Student: The target is a DUF86 domain-containing protein from Cytophagales: MSKRSLYILLTDMLEAVDTIQEYTNDLNYESFLNSKMVRDAVVRNVQVLGGAANRIPKPFRDQHATIEWLRIIRTRHILVHDYFGLDYKILWRIITVHLPPLQQSIKQILDIDPLEDADIDQI

The starting design is a 70-residue minibinder: DEERERLYREVLAFAYEYMGDKEEFSEEEIRKMLADFLDGASEEDKEFYARFSEEELLAAFRKALKRLLQ

Here is the predicted structure of the unmutated complex.
């Protein structure tokens, strides 16, 4: 996988995390539960996040093992399927406990290893 | 029923958090996970879980892990 394609996947992950935080920063668990629009938006962005993480090559994931890649990828398996319902407590825990350190880790990767100068031909 | 659905949701959420990046579990490890689940439960939740046999609780954990390890 090219560095450009990897950059796109990492930025997709970061944008998904940022979007989730934008919608939830001013909420507590009760207000989160009471907003279907926010819950649906969070679910959609968690799916984007897990999907992008799953497409990142294993060699890269192994080089950045401080990120819990499989935990992120597996979020898709806890989302609502049919009649079992979603445990919104675990979704809220993902938002408040797991996403902040993930956001910082992705930012560090993008800051330390930006696109090479050959891929950047602007000022 | 609603009780089994509640059990499965709570077991799935616990297993998700418990497993981290682990990719496989032995039967011995699944029994340890169940023990840790019950030890960490509130007194109210322990009363709910006591309605199920150990075999039913283990079956819920195996089902949850099968889903999470896909």
């Amino acid at each position: 996988m090219s560095k450009r394609s990897l950059y796109i996947l990492l930025t997709d992950m970061l944008e998904a995390v940022d979007t989730i935080q934008e919608y939830t920063n001013d909420l507590n668990y009760e207000s989160f539960l009471n907003s279907k629009m926010v819950r649906d938006a969070v679910v959609r962005n968690v799916q984007v996040l897990g999907g992008a993480a799953n497409r990142i090559p294993k060699p890269f994931r192994d080089q950045h093992a401080t990120i819990e890649w499989l935990r992120i990828i597996r979020t898709r398996h806890i989302l609502v399927h049919d009649y079992f319902g979603l445990d919104y407590k675990i979704l809220w825990r993902i938002i408040t406990v797991h996403l902040p350190p993930l956001q910082q880790s992705i930012k560090q990767i993008l800051d330390i290893d930006p696109l090479e100068d050959a891929d950047i031909d602007q000022i | 029923d609603e009780e089994r659905e509640r059990l499965y949701r709570e077991v799935l959420a616990f297993a998700y958090e418990y497993m981290g990046d682990k990719e496989e579990f032995s039967e011995e490890e699944i029994r340890k996970m169940l023990a840790d689940f019950l030890d960490g439960a509130s007194e109210e939740d322990k009363e709910f879980y006591a309605r199920f046999s150990e075999e039913e609780l283990l079956a819920a954990f195996r089902k949850a892990l099968k889903r999470l390890l896909q």

Where do they meet?

Tutor: The binder's first helix lies against target helices bearing Arg71, Arg74, Ile78, Ile90 and Ile94, and reaches a target loop around Phe84. The binder's following loop sits by target Leu70, and its fourth helix by target His77. All structures here, and all verdicts on binding, are computed rather than measured.

Student: Suppose V11A goes into the binder's first helix, where Val11 has no lasting target contact. What happens to binding?

Tutor: Little change is predicted. Ala11 makes no lasting contact either, and the starting sequence remains the working design.

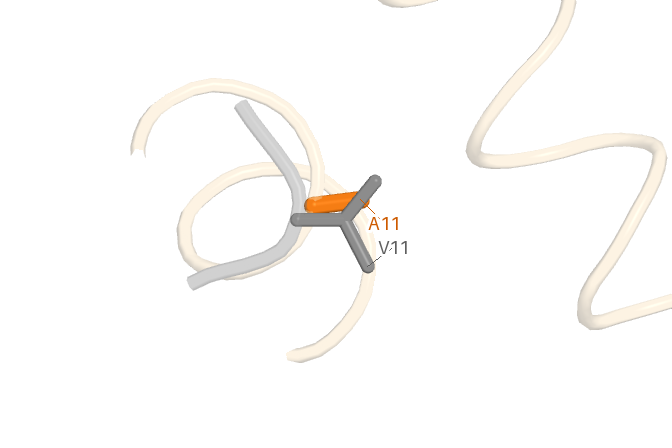
V11A, with no target residue near enough to draw; close-ups show old side chains gray, new ones orange and target residues blue. In every panel, a dashed line is a polar contact in that particular model; a bond that most other predictions lack is treated as absent in the text.

Student: Binder loop residue Glu23 rests on target Leu70. Is binding better or worse after E23Y?

Tutor: Worse, in the prediction, so Glu23 stays. Tyrosine also rests on Leu70, and the contacts don't explain the loss.

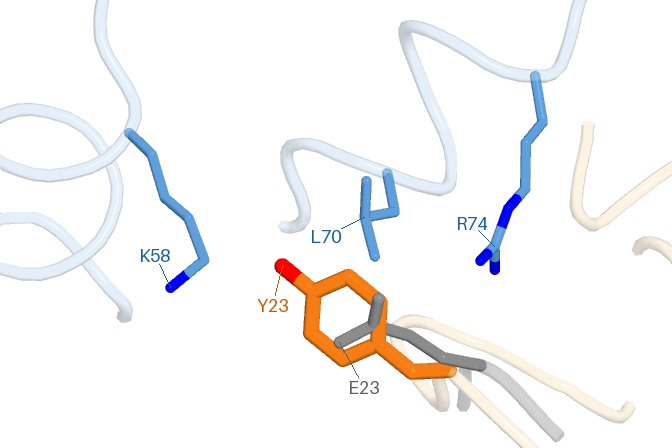
E23Y beside target Lys58, Leu70 and Arg74.

Student: In the first helix, Tyr16 hydrogen-bonds to target Arg71's backbone and nestles among Arg71, Arg74, Thr75, Ile78, Ile90 and Ile94. Does Y16Q push affinity up or down?

Tutor: Predicted affinity goes far down, and Tyr16 stays. The variant cannot be placed reliably on the target. Glutamine probably can't replace a ring that fills this largely nonpolar pocket.

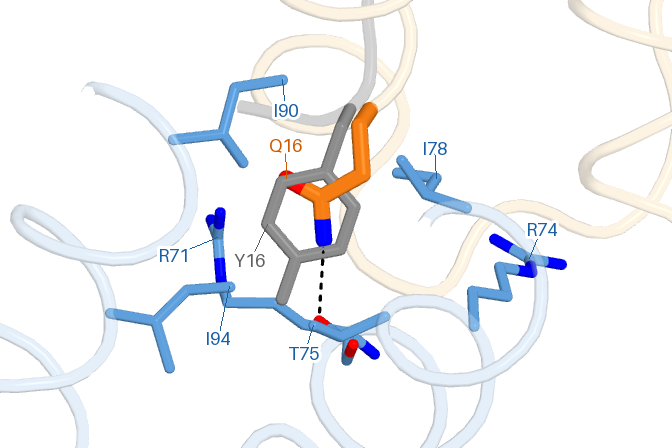
Y16Q among target Arg71, Arg74, Thr75, Ile78, Ile90 and Ile94.

Student: What would K32R do? Lys32, in the binder's second helix, makes no persistent contact with the target.

Tutor: Probably very little, by the prediction, so it isn't kept. Arg32 also stays out of the interface, though elsewhere binder Arg9 picks up contact with target Asp87.

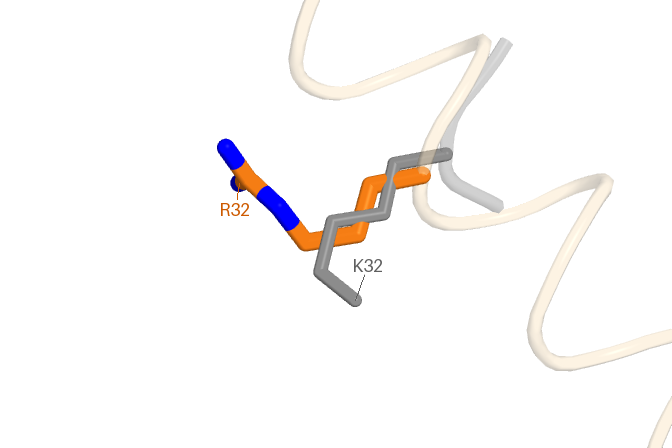
K32R, with no target residue close enough to show.

Student: Glu10, in the first helix, only grazes target Asp87. Better or worse after E10A?

Tutor: Neither; modelled binding is similar, and the working design stands. Ala10 has no lasting contact, and binder Ala13 loses its own with Asp87, suggesting that neither touch matters much.

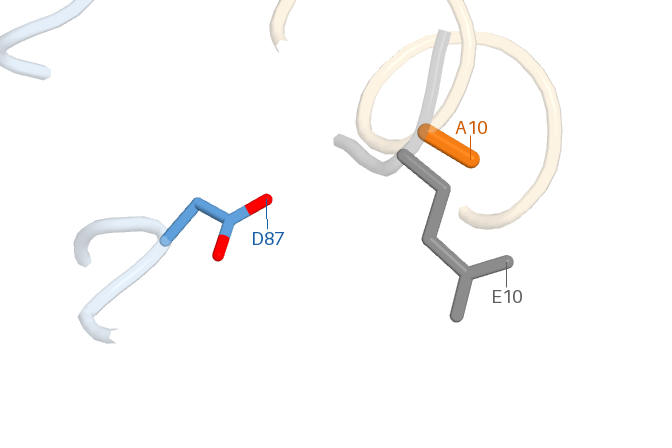
E10A near target Asp87.

Student: Binder loop residue Asp21 lies against target Glu68 and Leu70 and hydrogen-bonds to the backbone of Trp69, Leu70 and Arg71. Does D21E move affinity up or down?

Tutor: Up, as computed, and this becomes the working design. Glu21 keeps the same contacts, despite bringing its charge near the similarly negative Glu68. Its extra methylene may let the carboxylate meet the backbone NH groups at the start of that target helix more comfortably.

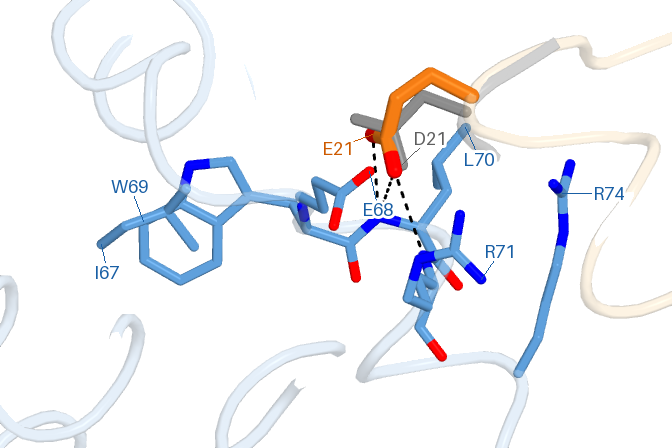
D21E with target Glu68, Trp69, Leu70 and Arg71.

Student: Suppose E21L replaces that backbone-bonding glutamate with leucine. What follows?

Tutor: Binding is expected to weaken sharply, so Glu21 stays. No dependable complex emerges, plausibly because leucine's side chain cannot accept hydrogen bonds.

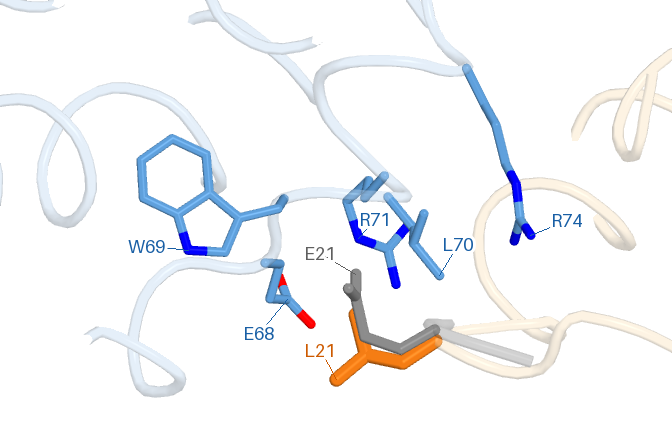
E21L with target Glu68, Trp69, Leu70 and Arg71.

Student: Glu17, in the first helix, forms salt bridges with target Arg71 and Arg93, hydrogen-bonds to His98 and touches Ile90. Would E17K bind better or worse?

Tutor: Much worse, by the prediction, and it is dropped. The binder has no convincing placement. Lysine would put a positive charge between the arginines, probably turning attraction into repulsion.

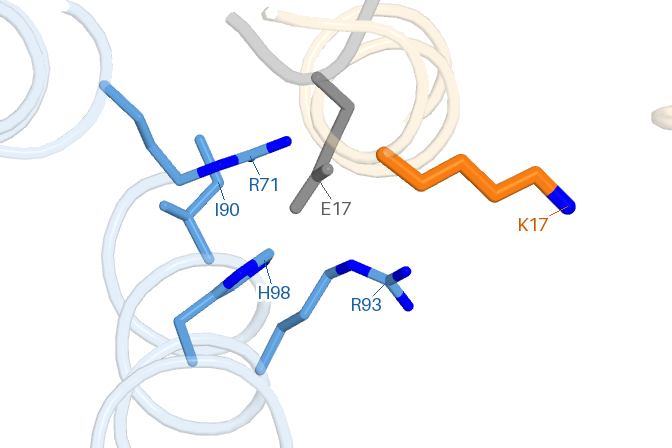
E17K amid target Arg71, Ile90, Arg93 and His98.

Student: Leu12, on the same binder helix, leans on target Ile78. Which way does L12V push affinity?

Tutor: Neither way, it seems from the prediction, so Leu12 remains. The shorter valine only brushes Ile78, and binder Leu68 loses a backbone hydrogen bond to target Arg74. Both losses appear tolerable.

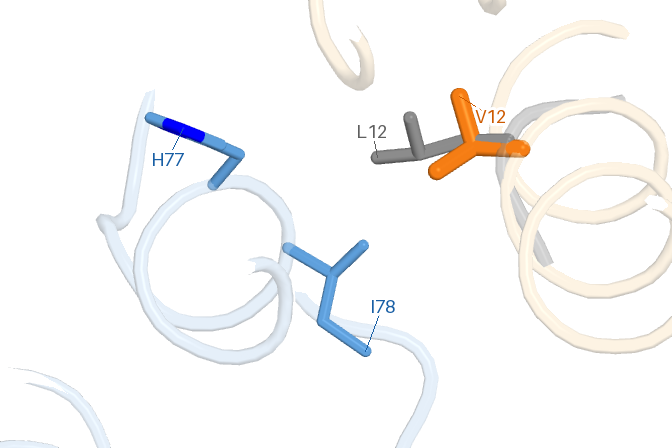
L12V beside target His77 and Ile78.

Student: Back at Glu21, which holds the target backbone from Trp69 to Arg71, what would E21K do?

Tutor: Predicted binding falls steeply, and the mutation is discarded. Lys21 gives up those contacts and bonds to the backbone of target Ala65, while binder Tyr16 gains a hydrogen bond to target Thr75. Lysine's charged tip donates hydrogen bonds, so it presumably cannot do an acceptor's job.

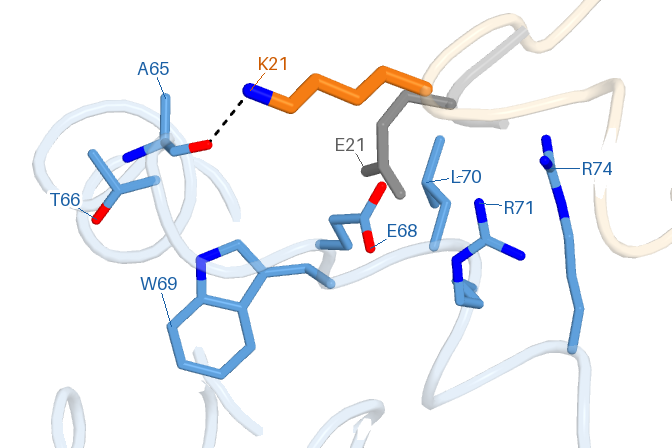
E21K with target Ala65, Glu68, Trp69, Leu70 and Arg71.

Student: And with E21T, putting a small polar residue at that backbone site, better or worse?

Tutor: Worse, as modelled, so Glu21 stays. Thr21 still touches target Glu68 and Leu70, but the hydrogen bonds disappear, probably because its hydroxyl falls short.

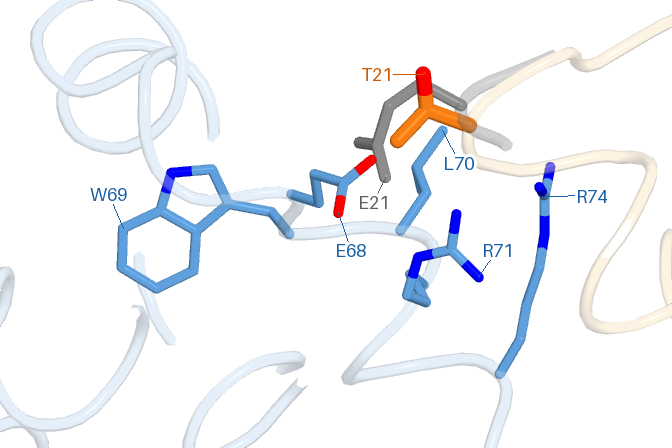
E21T near target Glu68, Trp69, Leu70 and Arg71.

Student: Binder Glu21 also sits near the negative charge of target Glu68. Does E21R send affinity up or down?

Tutor: Far down, the prediction says, leaving the working design unchanged. No reliable binding position appears. Any attraction to Glu68 seems unable to make up for the lost carboxylate.

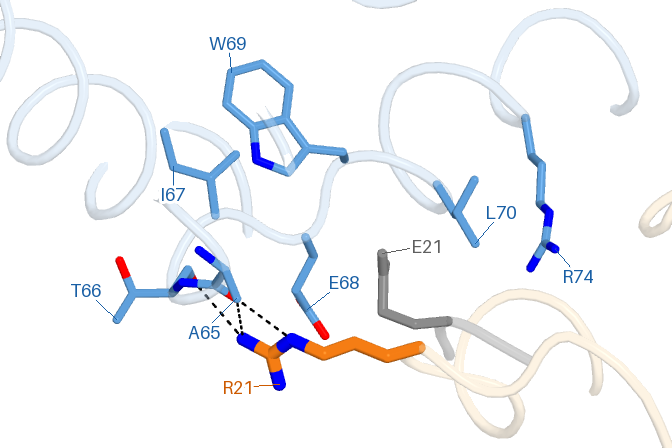
E21R with target Ala65, Glu68, Trp69 and Leu70.

Student: Suppose E21F puts a ring where the glutamate meets target Leu70 and its backbone. What happens?

Tutor: Computed binding weakens greatly, so this is dropped. The arrangement of the complex becomes uncertain. As with leucine, nonpolar bulk is apparently no substitute for hydrogen bonds.

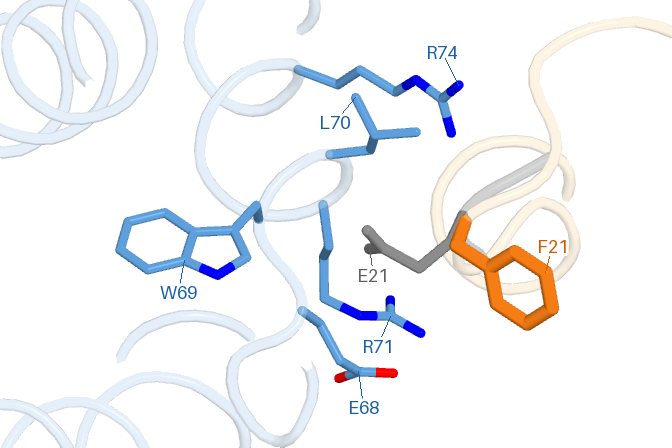
E21F beside target Glu68, Trp69, Leu70 and Arg71.

Student: Glu5, early in the first helix, hardly reaches target Phe84. Is binding better or worse with E5R?

Tutor: Better, in the prediction, and E5R joins the working design. Arg5 lies against target Tyr83 and Phe84, and binder Arg67 gains a salt bridge to target Asp82. Arginine's long chain and flat, charged tip suit aromatic rings, which may explain the gain.

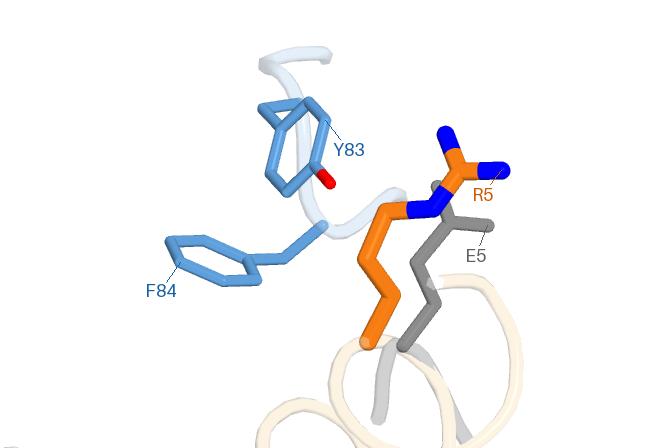
E5R next to target Tyr83 and Phe84.

Student: With Arg5 in place, E21D would restore aspartate where Glu21 bonds to the backbone of target Trp69, Leu70 and Arg71. Up or down?

Tutor: Modelled affinity drops a long way, so Glu21 is retained. Asp21 bonds to Leu70 and Arg71 but misses Trp69, and binder Gln70 loses contact with target His77. Shorter reach may be responsible, but aspartate does reach Trp69 in the starting design, so the size of the drop isn't fully explained.

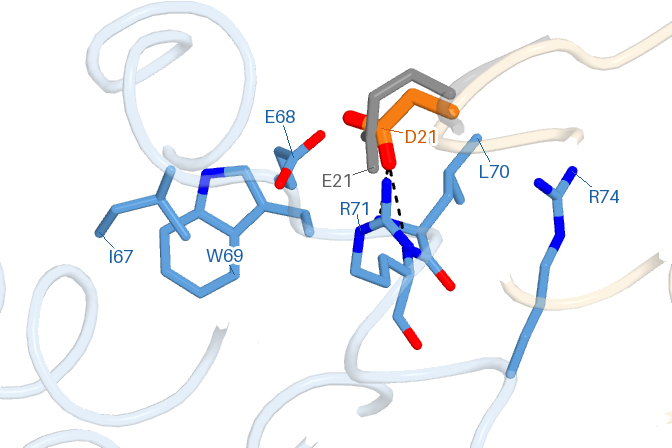
E21D with target Glu68, Trp69, Leu70 and Arg71.

Student: Binder Tyr16 bonds to target Arg71's backbone in the pocket lined by Ile78, Ile90 and Ile94. What would Y16W do?

Tutor: It is predicted to improve binding, and becomes the working design. Trp16 keeps tyrosine's contacts and adds target His98. Binder Glu17 trades its salt bridge with target Arg71 for a backbone hydrogen bond and settles against Ile90 and His98. Binder Arg67 loses its bridge to target Asp82, and binder Gln70 its touch on target His77. The larger ring probably fills the pocket well enough to outweigh those losses.

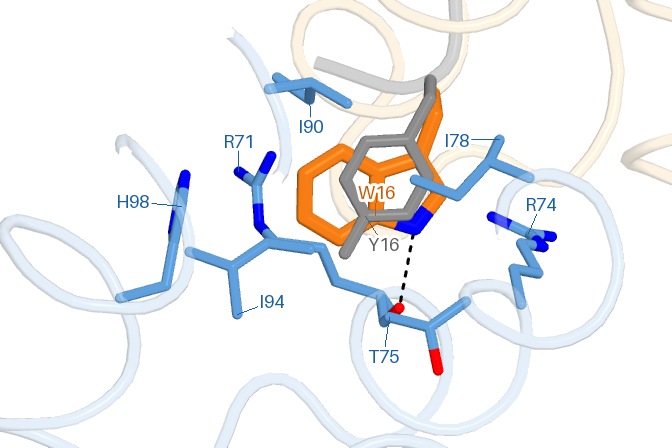
Y16W among target Arg71, Arg74, Thr75, Ile78, Ile90, Ile94 and His98.

Student: Which design comes out best overall?

Tutor: The one carrying E5R, Y16W and D21E, which has a confidently modelled interface and is predicted to bind far better than the start: DEERRRLYREVLAFAWEYMGEKEEFSEEEIRKMLADFLDGASEEDKEFYARFSEEELLAAFRKALKRLLQ

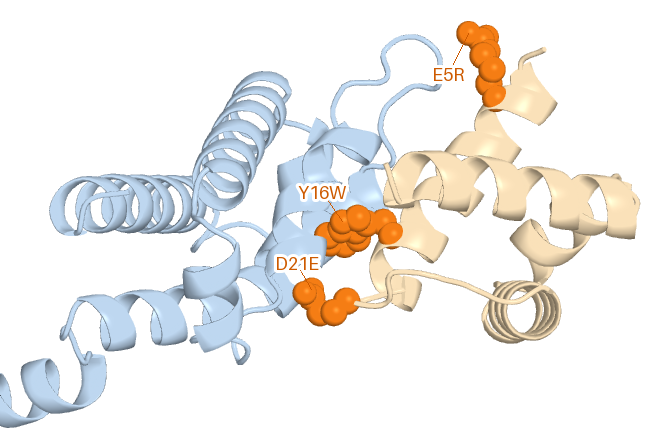
The final complex, with the target pale blue, the binder pale orange and side chains that differ from the start as orange spheres.

Student: So what does this target want from a binder?

Tutor: The predictions favor a large aromatic at binder position 16, tryptophan over tyrosine, in the pocket by target Ile78, Ile90 and Ile94. They favor glutamate at 21, accepting hydrogen bonds from the target backbone from Trp69 to Arg71, glutamate at 17, facing target Arg93 and His98, and arginine at 5, against target Tyr83 and Phe84. The mutations at binder positions 10, 11, 12 and 32 matter little.

They disfavor glutamine at 16, lysine at 17 and tyrosine at 23. Position 21 looks especially demanding: positive, nonpolar and shorter side chains all fall behind glutamate, even aspartate with the same charge.